Researcher: This site on DarP, a ribosomal maturation protein from Shewanella, mixes acidic, basic and aromatic side chains along its helices. How does a 63-residue minibinder accommodate them all?

The target is: MKIVGDSEHFKQPYDSDEEYVSKTEDKRDCEAAQKVGMELVSLSKTQLDKIELDEHLYDSIQQAHKIKPKTEAYRRHMQYIGKLMRHVDVEPIKAALAVVLNKNSNETAKLQIFEKMRERLLSQGDSEIQTLVEHYPQLDRQKLRTLVRQATKELAKGPESKSSKELFKYLRSEIQD

The starting binder is: GEEQKKINAIKIEILNKINRAVVRMIAEVEEEGPTKENKAIVATLEFILDIIWARLDELYALQ

Backbone model:
Amino acid sequence: MKIVGDSEHFKQPYDSDEEYVSKTEDKRDCEAAQKVGMELVSLSKTQLDKIELDEHLYDSIQQAHKIKPKTEAYRRHMQYIGKLMRHVDVEPIKAALAVVLNKNSNETAKLQIFEKMRERLLSQGDSEIQTLVEHYPQLDRQKLRTLVRQATKELAKGPESKSSKELFKYLRSEIQD
Amino acid sequence: GEEQKKINAIKIEILNKINRAVVRMIAEVEEEGPTKENKAIVATLEFILDIIWARLDELYALQ
């Protein structure tokens, strides 16, 4: 009796694929790790570089930015990132995320302050110029008047205004800290 | 002892690189469009990813 036909049975083990992935599908750990991974993917490169990550995790997060969302490739890649997260100590990463996101929120708030200053200058003109110069004596009254007048004229012609952008830069540069 | 841990670390490195390459291949096939043939290719590549993931799970458990 010959029992050698093992290579001919090669197909049957190949068809039993559900054992490979069933354990992963039954665990909720992938969802929790995937949420941390999604936060890491949401960071800019500058923010991500402030977080200490192993090479494979870092490379995988960078690859996520090159994949179109709402595709099978993106879904599989985010699941892969979640799997990598299960093999690292997540707590230092969460702590670093909290720091980075708080610093980003502060910078965004500063930019919004300057945006609102510009908006008031363009809408209220000389009365706002007087108010700002009283609070920030380093501001040049005549330069503000010129920029506001030019920006108002440019914005009346279309959505682009070189003077409006210059006004923002001037405020930001003179009102530091 | 230490030699086997170095070999397993190399296997993990290679499998992670292959995983990222296969995901990129899926993305490229999807960019060609959702034809019947392309969907079958994606399904095959996803099966390959499942094999890679099972192997990675085994190797990480040995660390």

Modeller: It lays two helices against the site. All structures and outcomes here are computed, without experimental backing.

Researcher: Binder Glu13 touches target His56. Glu46 pairs with target Arg75 and contacts Arg76 near Glu72, while Trp53 covers target Arg76, Gln79, Tyr80 and Lys83. Would E13D, E46S and W53Q together hurt the grip?

Modeller: No, predicted binding improves greatly, making this the current lead. Asp13 hydrogen-bonds to target His56, while Ser46 and Gln53 only graze the surface. Removing repulsion near target Glu72 may help, but no single mutation can take credit.

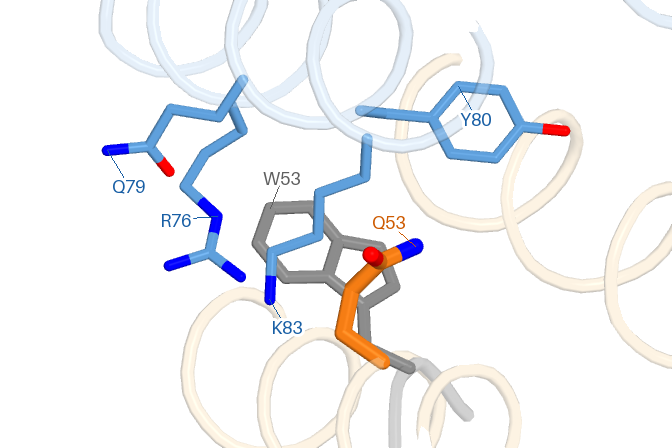
W53Q beside target Arg76, Gln79, Tyr80 and Lys83, with the old side chain gray, the new orange and the target blue. Dashes in these pictures mark polar contacts in a single prediction; the text counts only contacts that most of the models share.

Researcher: On the first helix, Lys17 meets target His56, Ile26 meets target Ala73, and Glu30 hydrogen-bonds to the target's Glu72 and Ala73 backbone. What is the impact of K17S, I26M and E30F?

Modeller: Computed binding strength falls sharply. No reliable placement emerges, so contacts cannot apportion blame.

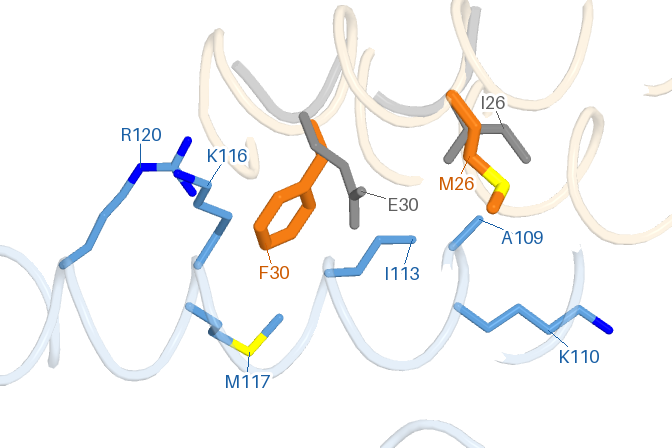
E30F and I26M with target Ile113, Lys116 and Met117.

Researcher: Binder Asn16 contacts target His56 and hydrogen-bonds to Tyr80. How does N16W change affinity?

Modeller: It is predicted to lower it greatly. Tryptophan lies against target Tyr80, Lys83 and Leu84 without those hydrogen bonds, and binder Arg20 loses its bond to target His56. The bulky ring probably disrupts a polar network.

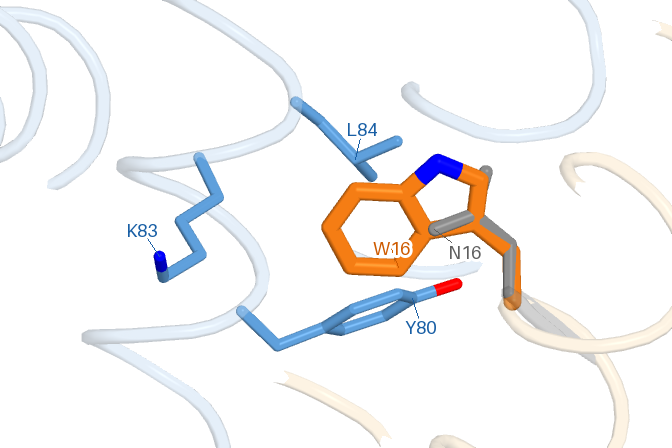
N16W with target Tyr80, Lys83 and Leu84.

Researcher: Binder Ile26 rests on target Ala73. Relative to the current lead, would I26V raise or lower binding?

Modeller: Raise it, by prediction, so this variant becomes the current lead. Valine touches both target Glu72 and Ala73; having one carbon fewer may let the helix sit more snugly.

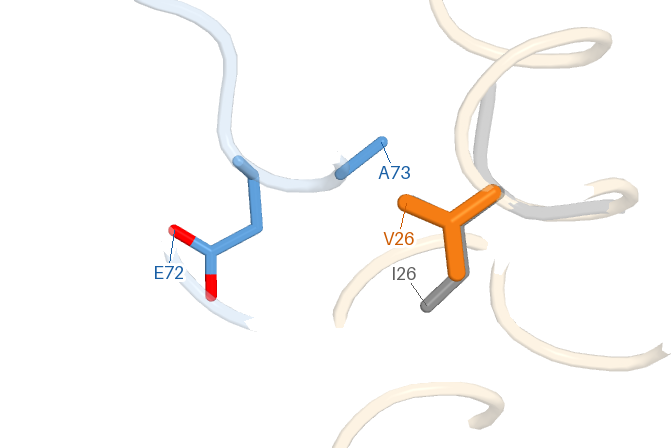
I26V with target Glu72 and Ala73.

Researcher: Val26 has those two contacts. On the second helix, Glu37 has no steady partner and Tyr60 touches target His87. True or false: combining V26M, E37K and Y60E leaves binding about equal?

Modeller: False; modelled binding is far worse. Met26 keeps its neighbours, Lys37 stays unengaged, and Glu60 reaches target Phe10 and Gln12. The binder shifts and Asp13 loses its bond to target His56, which may contribute, though the mutations' effects cannot be separated.

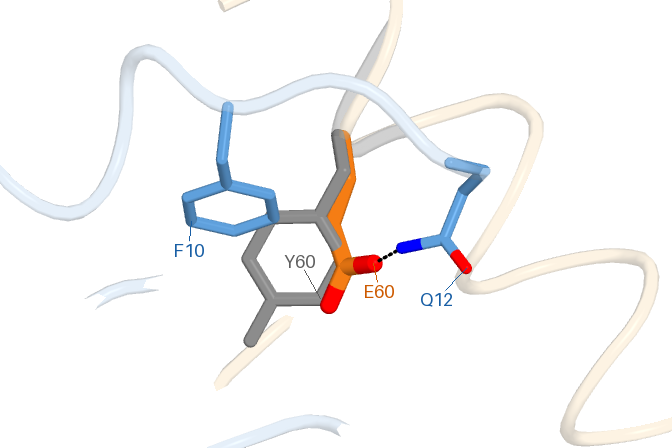
Y60E with target Phe10 and Gln12.

Researcher: Binder Asp57 forms a salt bridge with target Lys83. Does D57N reduce affinity?

Modeller: Yes, predicted affinity drops steeply. Asparagine instead hydrogen-bonds to target Asp26, Arg86 and His87. Since it resembles aspartate in shape, the missing charge is the likely cause.

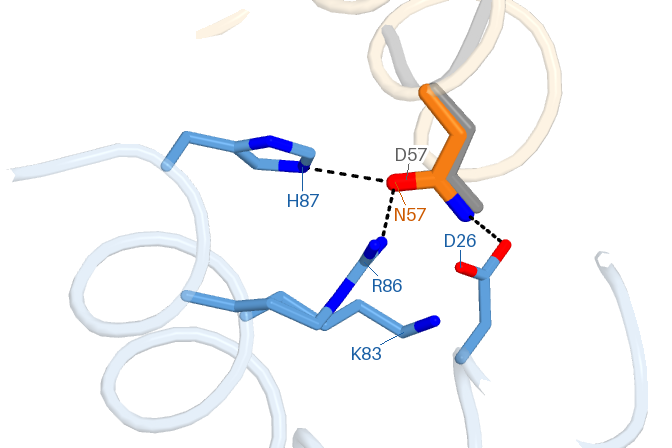
D57N with target Asp26, Lys83, Arg86 and His87.

Researcher: Binder Glu30 sits against target Thr71 and bonds to the backbone of Glu72 and Ala73. Would E30R hurt the grip?

Modeller: Yes, it is expected to weaken binding severely, leaving no dependable pose. A carboxylate can accept hydrogen bonds from exposed backbone amides where a helix begins; positively charged arginine presumably cannot fill that role.

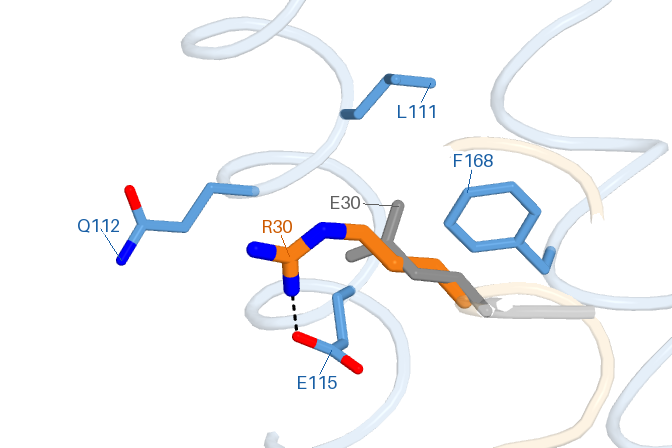
E30R with target Leu111, Gln112, Glu115 and Phe168.

Researcher: Asp13 bonds to target His56, Val26 touches target Glu72 and Ala73, and Tyr60 meets target His87. Identify the impact of D13H, V26F and Y60N.

Modeller: Predicted binding strength decreases greatly, and the binder's position becomes uncertain. Phenylalanine might crowd a spot that suits valine, but this variant does not isolate it.

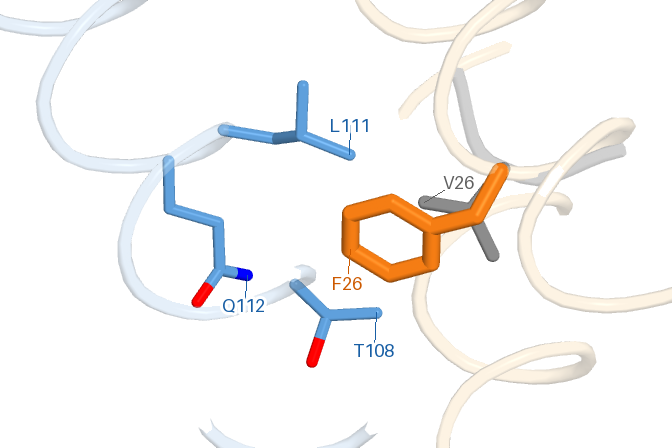
V26F with target Thr108, Leu111 and Gln112.

Researcher: Returning to binder Asp57 and its pairing with target Lys83, how does D57L change affinity?

Modeller: Computed affinity is far lower. Leucine contacts target Tyr80, Lys83 and Leu84, but the salt bridge disappears, along with hydrogen bonds from binder Asp13 and Asn16. As with asparagine, new contacts apparently cannot replace the charge.

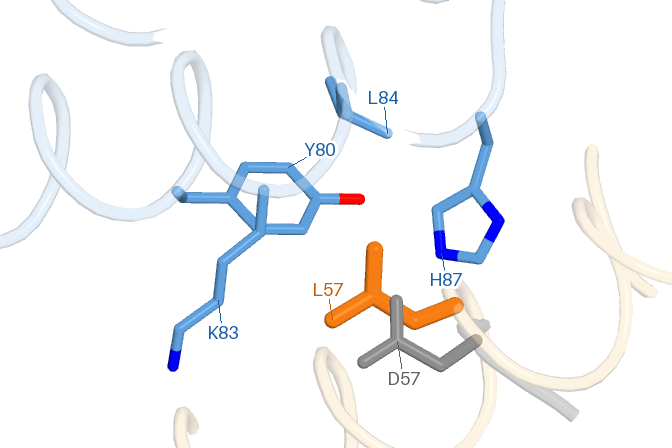
D57L with target Tyr80, Lys83, Leu84 and His87.

Researcher: Val23, on the binder's first helix, touches target His77. Would V23I raise or lower binding?

Modeller: Raise it slightly, the prediction suggests, and the mutation joins the current lead. Isoleucine reaches target Ala73, His77 and Tyr80, its extra carbon plausibly filling spare room. Binder Arg24 also gains a hydrogen bond to target Gln63.

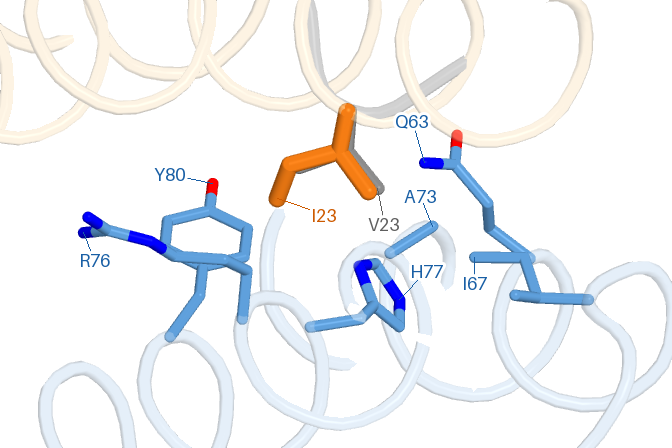
V23I with target Ala73, His77 and Tyr80.

Researcher: Binder Asn16 still meets target His56 and bonds to Tyr80. True or false: the N16S variant and the current lead bind about equally?

Modeller: False; the variant is predicted to bind worse. Serine keeps both partners but loses the backbone hydrogen bond, while binder Arg20 and Ile23 lose touch with target Tyr80. Asparagine's size and amide seem to suit this network better than serine or tryptophan.

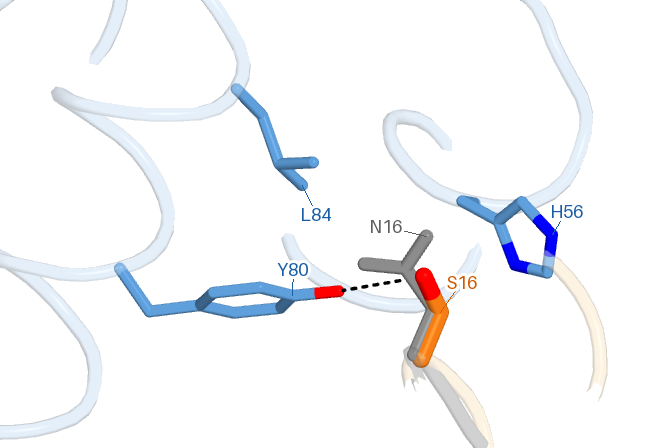
N16S with target His56, Tyr80 and Leu84.

Researcher: Asp13 bonds to target His56, while Ser46 and Asp50 hold target Arg76 through a backbone hydrogen bond and a salt bridge, respectively. Do D13Y, S46E and D50Q reduce affinity?

Modeller: Yes, modelled affinity falls heavily. Neutralizing Asp50 or restoring Glu46 could spoil the charge match, but there is no trustworthy pose to show that.

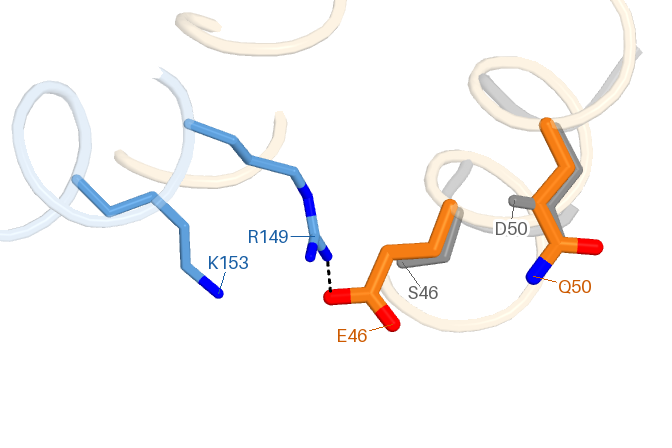
S46E and D50Q with target Arg149 and Lys153.

Researcher: Binder Leu49 leans on target Arg76. Would L49Y hurt the grip?

Modeller: No, predicted binding holds about steady, and the current lead keeps leucine. Tyrosine retains target Arg76, adds Tyr80 and hydrogen-bonds to Tyr14. The contacts do not explain why this brings no gain.

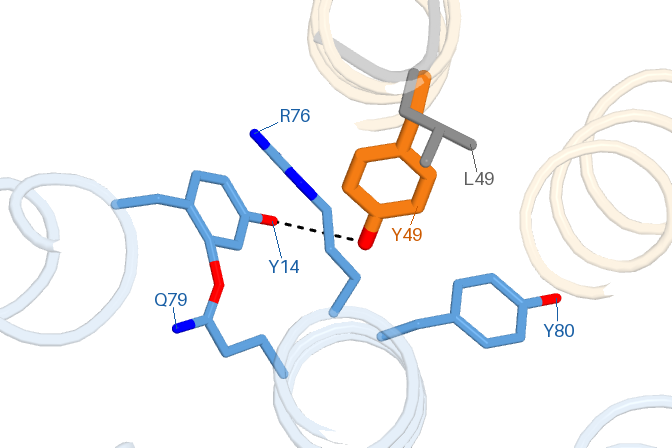
L49Y with target Tyr14, Arg76 and Tyr80.

Researcher: Asp13 engages target His56, Val26 target Glu72 and Ala73, and Tyr60 target His87. What is the impact of D13Q, V26A and Y60V?

Modeller: Expected binding strength decreases sharply, with no credible placement. Smaller side chains at binder positions 26 and 60 might sacrifice packing, but the cause is unresolved.

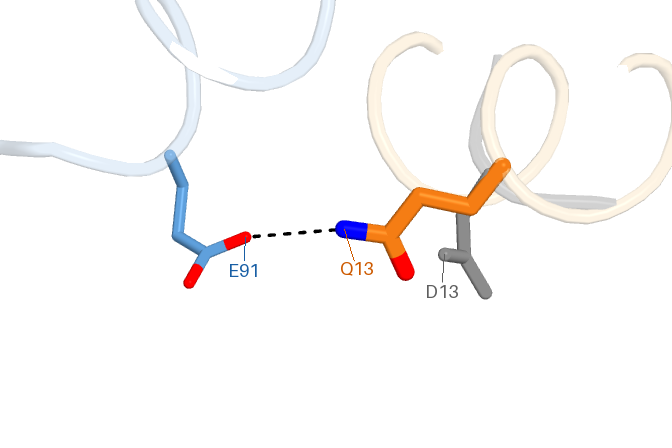
D13Q with target Glu91.

Researcher: Which variant ranks best overall?

Modeller: The one carrying E13D, V23I, I26V, E46S and W53Q. Its predicted binding is far better than the start's, and its interface is confidently modelled.

Its sequence is: GEEQKKINAIKIDILNKINRAVIRMVAEVEEEGPTKENKAIVATLSFILDIIQARLDELYALQ

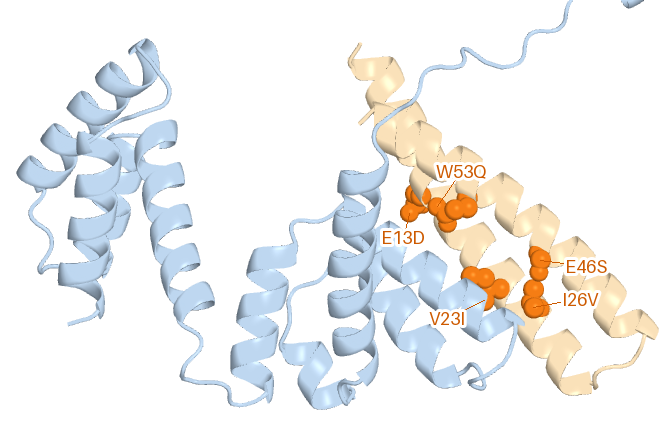
The final complex, with the target pale blue, the binder pale orange and the mutated side chains as orange spheres.

Researcher: What does this target want from a binder?

Modeller: On the first helix, the predictions favor Asn16 bonding to target Tyr80, Glu30 meeting the backbone of target Glu72 and Ala73, and branched hydrophobic residues between them: Val26 and, slightly, Ile23. Arg20 links target His56, Asp59 and Tyr80, though no variant tests it.

On the second helix, they favor acidic Asp57 opposite target Lys83. Asp50 pairs with target Arg76, and position 49 accepts leucine or tyrosine. Binder Asp13, Ser46 and Gln53 are supported only as a group.

The predictions argue against neutralizing binder position 57, reversing the charge at 30, or putting tryptophan or serine at 16. Methionine and phenylalanine at 26 are also suspect, though they appear only alongside other mutations.